# Designing a minibinder against a Methylococcales rhodanese-like protein

The target is a rhodanese-like domain-containing protein from Methylococcales, and the sequence used may cover just one of its domains.

Target sequence: MRKIQLMSMVVMLVGFTQVWAGGAPGKVIGATTTNSYLAYKLSSQDGFVFIDLRPIEEYNQGHVPGAKHLDYNDLTETSLAALVDKKSGRVVFYCSGVNSELAGWASQKALDWGWQNGFIFYYRTGMNEWITSGLTAEK

The starting binder has 70 residues and three helices: QSIEERKEIIARIMEELGEFLKENNYEEPIIILEILIDDFEKNPKKIDPKQLRQILEVIEEIFEQALEQQ

The predicted pose of the binder on its target:
């Protein structure tokens, strides 16, 4: 009963949010697709490690406050484990935004390597939406 | 629908989703939802239409996550 009612309410609202833009994957099964609203809230909480996958120059020009730099080309199981504990760590991957596949690919790699289902956040809209939303960048 | 009517509907959805998640022990989606509820209760008048759409996107994601765990 309640599950059916909840499904009906969500289905009525889902039509507002199903449009995907850009070439980045729309979803990574096992990760939580995240927009700048949720990313901002997660960045304000303890226990979420933000990983900036962009080149170091872009990171240095501005990144999510507290984010750690790990260029996608340097992403390995070992390099990720140095920043985020595999069994208990919650990680937020981001790149430039919807025109980059890298945050989605990183999220999938972390799942394949054994980071926990439900602890991986795929911040798909990335640094571009962070900036266009007026959120403060760290240098 | 007015923005205030949409906020009322969304608040009810978050309440029902929260009860559903707790009944089924979906721990990580509960954490995410509690972040949304806290923000919604503290600053309801500051949520503009863009943010409301972003909140709906997160609610949808939480629900899909719960379905994946069944």
């Amino acid at each position: 009963m309640r599950k059916i009612q909840l499904m009906s309410m969500v289905v009525m609202l889902v039509g507002f949010t199903q449009v995907w833009a850009g070439g980045a994957p729309g979803k990574v099964i096992g990760a939580t697709t995240t927009n700048s609203y949720l990313a901002y809230k997660l960045s304000s909480q303890d226990g979420f490690v933000f990983i900036d996958l962009r080149p170091i120059e872009e990171y240095n020009q501005g990144h999510v406050p507290g984010a750690k730099h790990l260029d996608y080309n340097d992403l390995t199981e070992t390099s990720l484990a140095a920043l985020v504990d595999k069994k208990s760590g919650r990680v937020v991957f981001y790149c430039s935004g919807v025109n980059s596949e890298l945050a989605g690919w990183a999220s999938q790699k972390a799942l394949d390597w054994g980071w926990q289902n439900g602890f991986i956040f795929y911040y798909r809209t990335g640094m571009n939406e962070w900036i266009t939303s007026g959120l403060t960048a760290e240098k | 629908q007015s923005i205030e009517e949409r906020k009322e509907i969304i608040a009810r959805i978050m309440e029902e989703l929260g009860e559903f998640l707790k009944e089924n022990n979906y721990e990580e989606p509960i954490i995410i939802l509690e972040i949304l509820i806290d923000d919604f209760e503290k600053n309801p008048k500051k949520i503009d239409p863009k943010q409301l759409r972003q909140i709906l996107e997160v609610i949808e994601e939480i629900f899909e996550q719960a379905l994946e765990q069944q």

The site spans the target's N-terminal helix (Arg2, Leu6, Leu13), a loop and strand running from Lys27 to Asn35, and the following helix (Tyr37, Leu38, Lys41), with Arg90 and Phe121 contributing from other strands. All structures and outcomes here are computed predictions, and real binding may differ.

Each round makes substitutions in the binder and is compared with the best design so far, whose sequence is kept unless stated otherwise.

Round 1. Changing isoleucine 35 to valine, leucine 36 to proline and lysine 50 to methionine is predicted to be severely damaging. The original residues touch target Lys41 and Gln45, Tyr37, and Ser133, respectively, while the variant cannot be placed reliably. Proline may disrupt the binder's second helix, though its effect is not isolated.

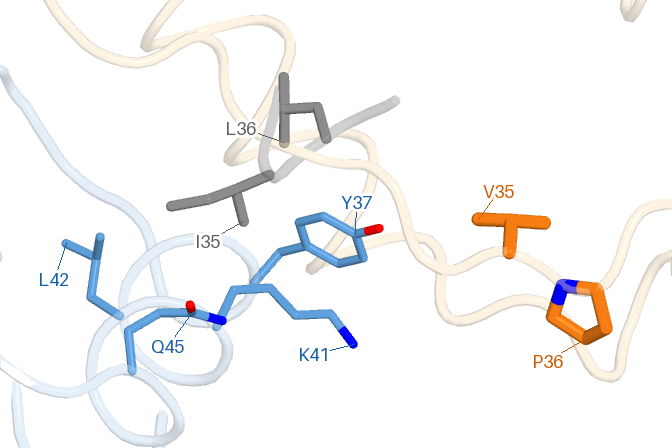
Isoleucine 35 to valine and leucine 36 to proline, overlaid on the earlier pose near target Tyr37, Lys41, Leu42 and Gln45, with old side chains gray, new ones orange and target residues blue. Here and below, any dashes link polar atoms that lie close in one sampled model; the text goes by what most predictions agree on, which may be fewer bonds.

Round 2. With aspartate 39 to tryptophan, the design is expected to be a far weaker binder. Binder Asp39 forms a hydrogen bond to target Tyr37 and a salt bridge to Lys41. Tryptophan is bulky and uncharged, and no dependable binding arrangement emerges.

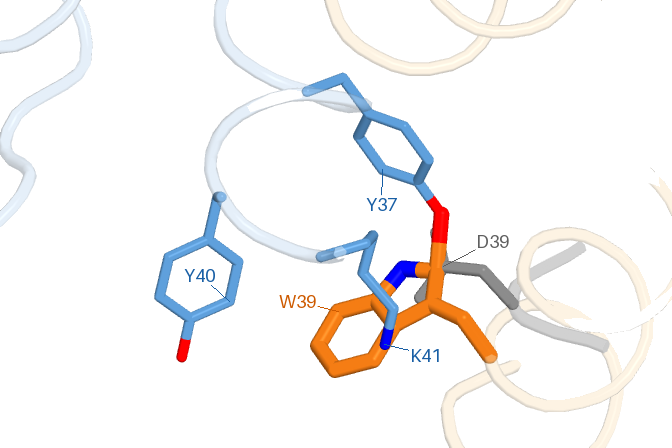
Aspartate 39 to tryptophan beside target Tyr37, Tyr40 and Lys41.

Round 3. Aspartate 39 to threonine is predicted to destabilize the complex greatly. Threonine still hydrogen-bonds to target Tyr37 and rests against Lys41, but the salt bridge is gone. Since a small and a large neutral residue both fare badly, negative charge is probably what matters here.

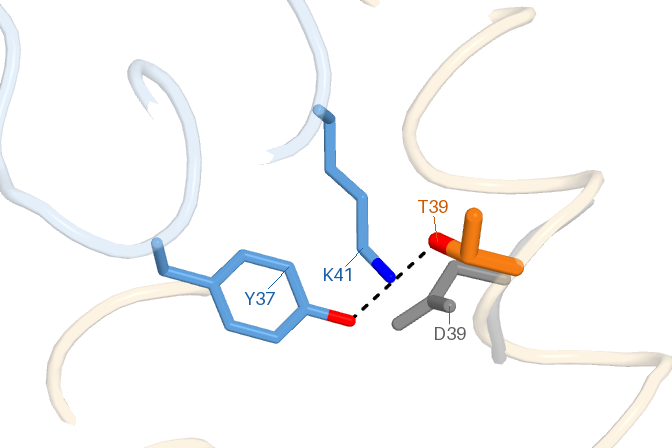
Aspartate 39 to threonine beside target Tyr37 and Lys41.

Round 4. Arginine 12 to valine, glutamate 23 to tyrosine and glutamate 61 to isoleucine make the design far inferior by the score. Binder Arg12 only grazes target Met9, but Glu23 pairs with Arg2, and Glu61 hydrogen-bonds to the Thr33 backbone. Losing these polar links may contribute, although the variant's placement is too uncertain to tell.

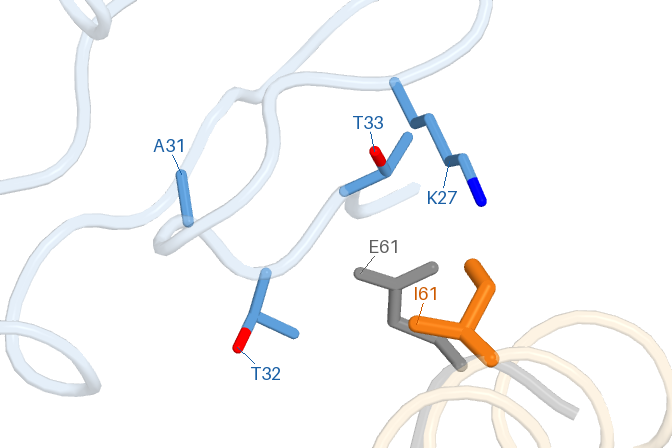
Glutamate 61 to isoleucine near target Lys27, Ala31, Thr32 and Thr33.

Round 5. After isoleucine 13 to threonine, glutamine 54 to leucine and glutamate 61 to asparagine, the modelled interface deteriorates. Binder Thr13 keeps contact with target Met9 and Leu13. Binder Leu54 loses the hydrogen bond to target Ser36, and the shorter Asn61 holds Thr33 but leaves Thr32. The salt bridge from binder Glu28 to target Arg90 also disappears, so several causes are possible.

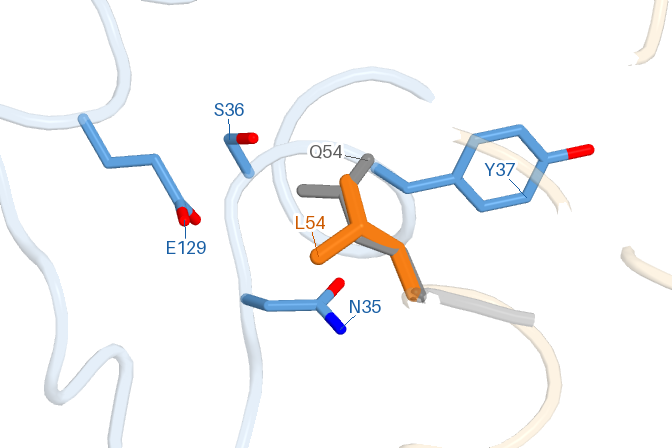
Glutamine 54 to leucine among target Asn35, Ser36, Tyr37 and Glu129.

Round 6. Isoleucine 32 to leucine is predicted to be damaging. Isoleucine touches target Leu38 and Phe121, whereas leucine reaches only Phe121. The two are equal in size, which suggests that branching close to the backbone fits this patch better.

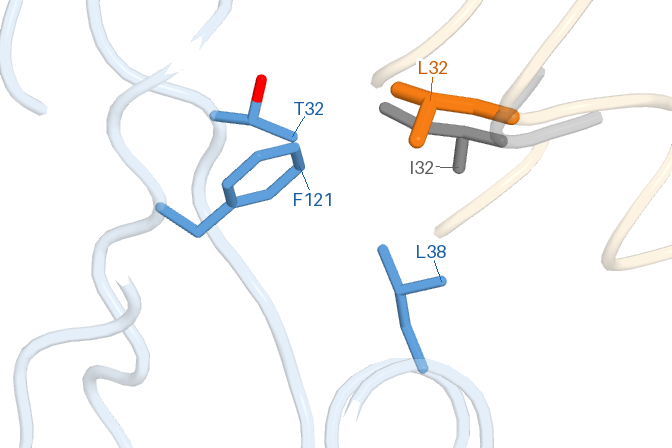
Isoleucine 32 to leucine near target Thr32, Leu38 and Phe121.

Round 7. Glutamate 19 to tryptophan yields what is expected to be a much weaker binder. The salt bridge to target Arg2 is lost, and tryptophan finds no lasting contact in exchange. Binder Glu16 and Glu23 also pair with that arginine, but apparently do not compensate.

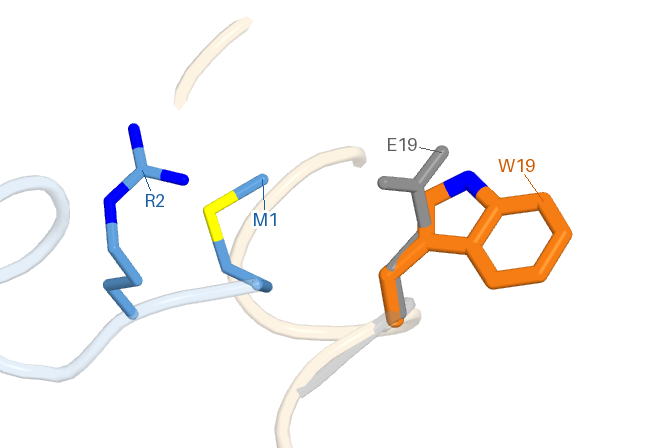
Glutamate 19 to tryptophan near target Met1 and Arg2.

Round 8. Valine 58 to glutamine is predicted to stabilize the complex. Valine touches only target Leu38. Glutamine retains that contact, lies against Thr34 and Asn35, and hydrogen-bonds to the backbone of Thr33 and Asn35 and to the Asn35 side chain. Its longer reach and amide tip probably satisfy polar groups that valine cannot. Elsewhere, binder Ile32 gains target Phe48 and binder Ile35 gains target Leu42, while Asp39 loses its hydrogen bond to target Tyr37. Gln58 is carried forward.

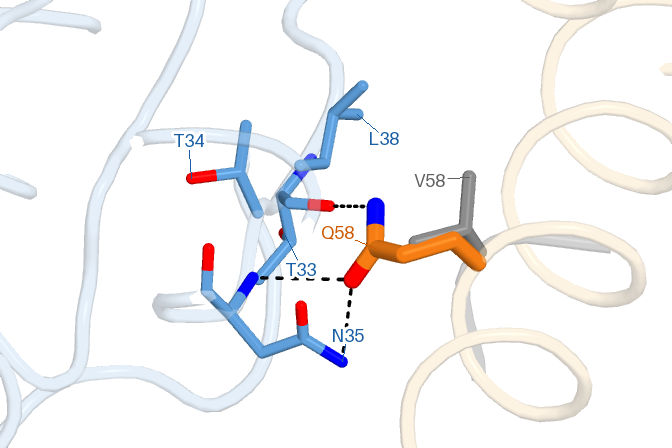
Valine 58 to glutamine among target Thr33, Thr34, Asn35 and Leu38.

Round 9. With isoleucine 32 to threonine, glutamine 65 to alanine and glutamine 69 to methionine, the modelled interface improves. Binder Thr32, branched like isoleucine, keeps target Leu38 and Phe121 but leaves Phe48. Binder Ala65 gives up a hydrogen bond to the target's Ala31 backbone while still touching target Thr32. Binder Met69 settles against target Asn117 and Gly118, which glutamine only brushed. That packing may help, but no single substitution can be credited. All three enter the best design so far.

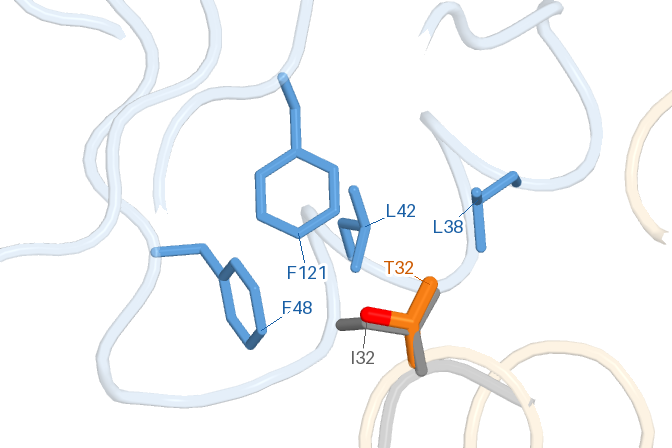
Isoleucine 32 to threonine near target Leu38, Leu42, Phe48 and Phe121.

Round 10. Glutamine 51 to isoleucine, arginine 53 to alanine and isoleucine 55 to methionine are together predicted to be highly damaging. Binder positions 51 and 55 still touch target Tyr37, and position 53 has no persistent contact before or after. The losses appear in the second helix, where binder Ile35 leaves target Leu42, Leu36 leaves target Leu38, and Asp38 loses a salt bridge to target Lys41. That helix may have shifted.

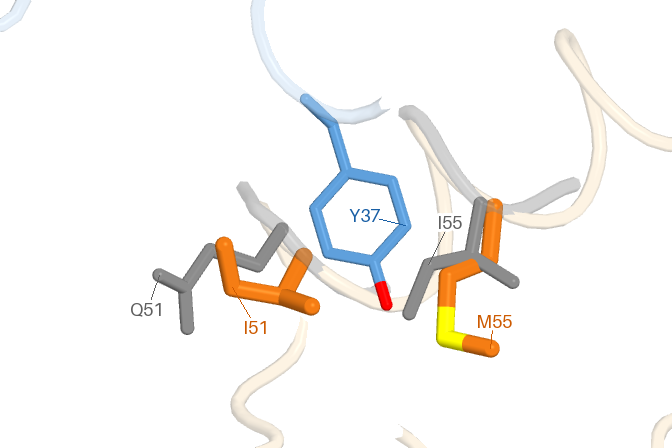
Glutamine 51 to isoleucine and isoleucine 55 to methionine beside target Tyr37.

Round 11. Isoleucine 55 to methionine alone is inferior by the score. Contact with target Tyr37 remains, but binder Asp38 again loses target Lys41, and binder Gln54 and Glu57 lose contacts with target Asn35. The more rigid isoleucine may seat the neighboring residues better. The milder decline suggests that the other substitutions in round 10 added to its loss.

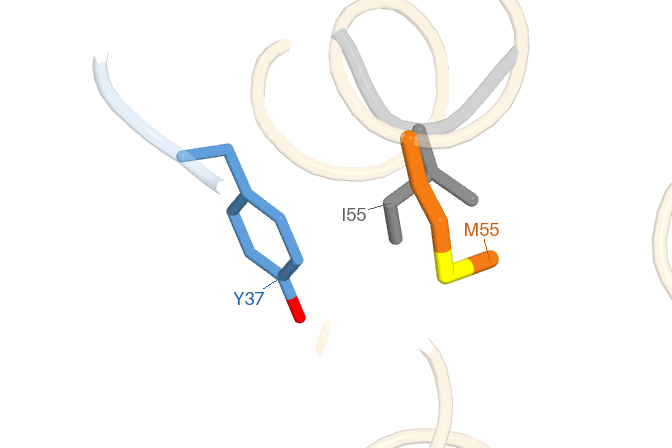
Isoleucine 55 to methionine beside target Tyr37.

Round 12. Combining glutamine 54 to alanine, isoleucine 55 to methionine and glutamate 68 to aspartate is predicted to destabilize the complex. Binder Asp68 preserves the salt bridge to target Lys27, and Met55 still meets Tyr37. Binder Ala54 loses the hydrogen bond to target Ser36, while Glu57 and Gln58 each lose one to Asn35. Asp38 also leaves target Lys41. The harm therefore seems to center on positions 54 and 55.

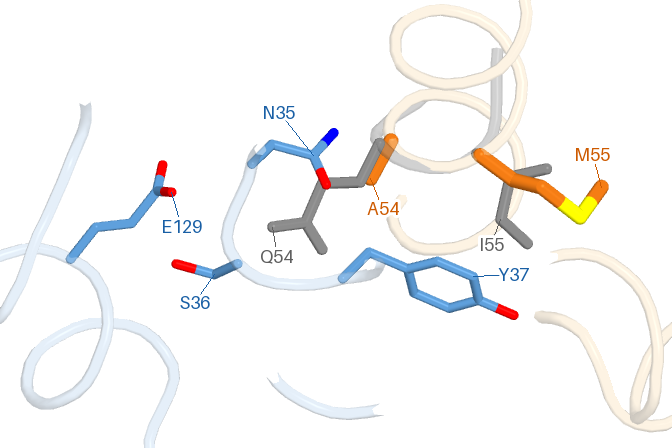
Glutamine 54 to alanine and isoleucine 55 to methionine near target Asn35, Ser36, Tyr37 and Glu129.

Round 13. On changing leucine 36 to valine, the modelled interface deteriorates sharply. Leucine spans target Tyr37 and Leu38, but the shorter valine touches only Tyr37. Binder Ile35 comes away from target Lys41 and Leu42, and the Asp38 salt bridge breaks. Leucine's reach probably anchors this helix, and a restored hydrogen bond from binder Asp39 to target Tyr37 does not offset the losses.

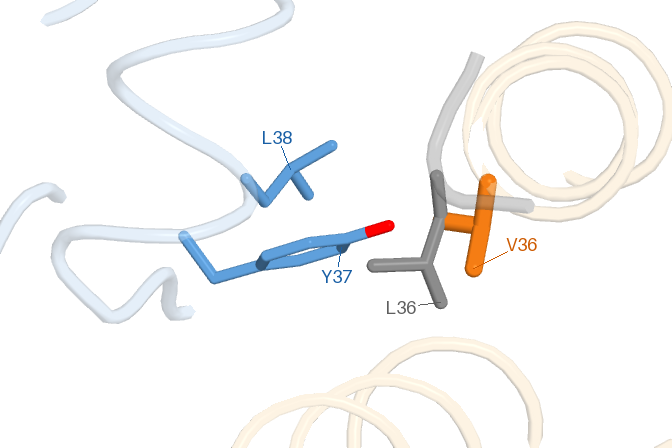
Leucine 36 to valine beside target Tyr37 and Leu38.

Round 14. The variant with glutamate 16 to lysine, glutamine 58 to isoleucine and glutamine 70 to glutamate is expected to be a far weaker binder. It has no trustworthy placement. Binder Lys16 puts a positive charge where glutamate paired with target Arg2, and Ile58 cannot make glutamine's side-chain hydrogen bonds. Either could be responsible, whereas binder Gln70 had no regular contact to lose.

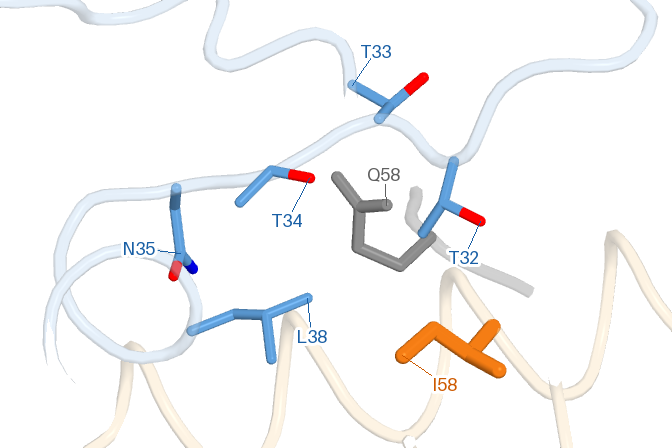
Glutamine 58 to isoleucine near target Thr32, Thr33, Thr34, Asn35 and Leu38.

Round 15. Isoleucine 13 to lysine, leucine 36 to valine and isoleucine 55 to methionine prove far inferior by the score. The prediction does not settle on a reliable complex. The last two substitutions are each unfavorable alone, and the first places a charge where binder Ile13 met the hydrophobic target residues Val10 and Leu13.

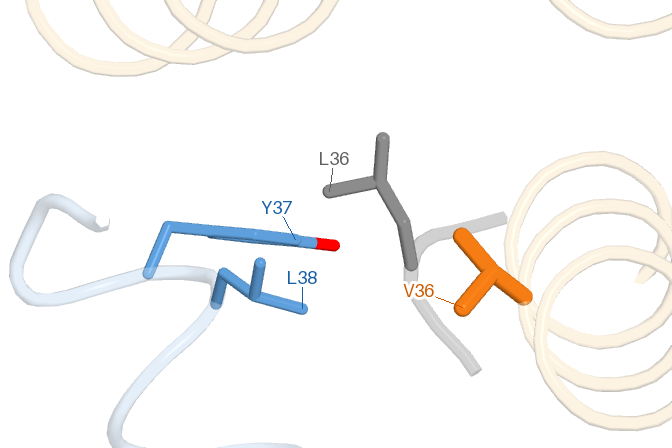
Leucine 36 to valine, overlaid on the earlier pose beside target Tyr37 and Leu38.

Round 16. Glutamine 54 to alanine by itself is predicted to be damaging. The backbone hydrogen bond to target Asn35 and contact with Tyr37 survive, but the hydrogen bond to Ser36 and packing against Asn35 do not. Binder Glu57 also loses target Asn35, and Gln58 leaves target Thr34. Leucine in round 5 likewise lost Ser36, which points to a need for the amide.

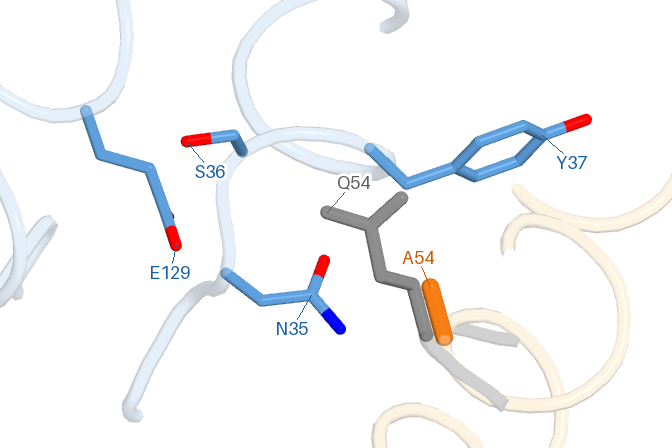
Glutamine 54 to alanine among target Asn35, Ser36, Tyr37 and Glu129.

Round 17. Glutamate 57 to asparagine is predicted to be tolerated, with essentially no change. Both residues hydrogen-bond to target Asn35, so the charge appears dispensable. The best design so far keeps Glu57.

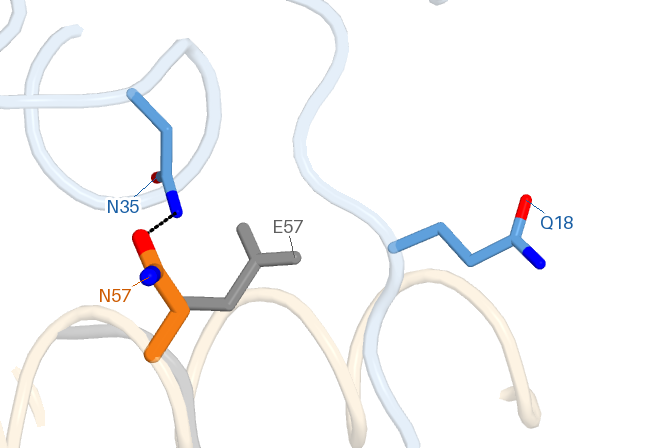
Glutamate 57 to asparagine near target Gln18 and Asn35.

The best design overall comes from round 9 and carries Thr32, Gln58, Ala65 and Met69. It is expected to be a much stronger binder than the starting design, and its interface is predicted with confidence.

Final sequence: QSIEERKEIIARIMEELGEFLKENNYEEPIITLEILIDDFEKNPKKIDPKQLRQILEQIEEIFEAALEMQ

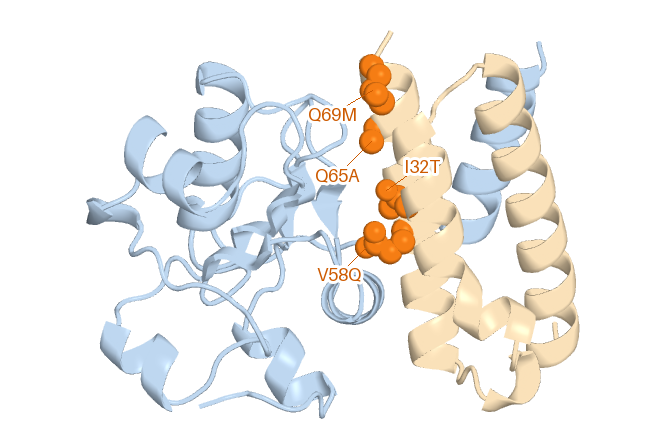
The final complex, with the target pale blue, the binder pale orange and side chains that differ from the start shown as orange spheres.

The predictions favor glutamines at binder positions 54 and 58, hydrogen-bonding along the target from Thr33 to Ser36, with either glutamate or asparagine at 57. Around target Tyr37 and Leu38, they favor binder Leu36 and Ile55. At binder position 32, a side chain branched near the backbone appears to suit target Leu38 and Phe121, though threonine is supported only together with Ala65 and Met69.

The target's basic residues are best met with acids, especially binder Glu19 at Arg2 and Asp39 at Lys41. Binder Glu16, Glu23 and Asp38 also pair with these residues, but none is tested alone. The predictions argue against neutralizing positions 19 and 39, putting nonpolar residues at 54 or 58, shortening Leu36, or assuming that similar hydrophobic side chains are interchangeable at 32 and 55.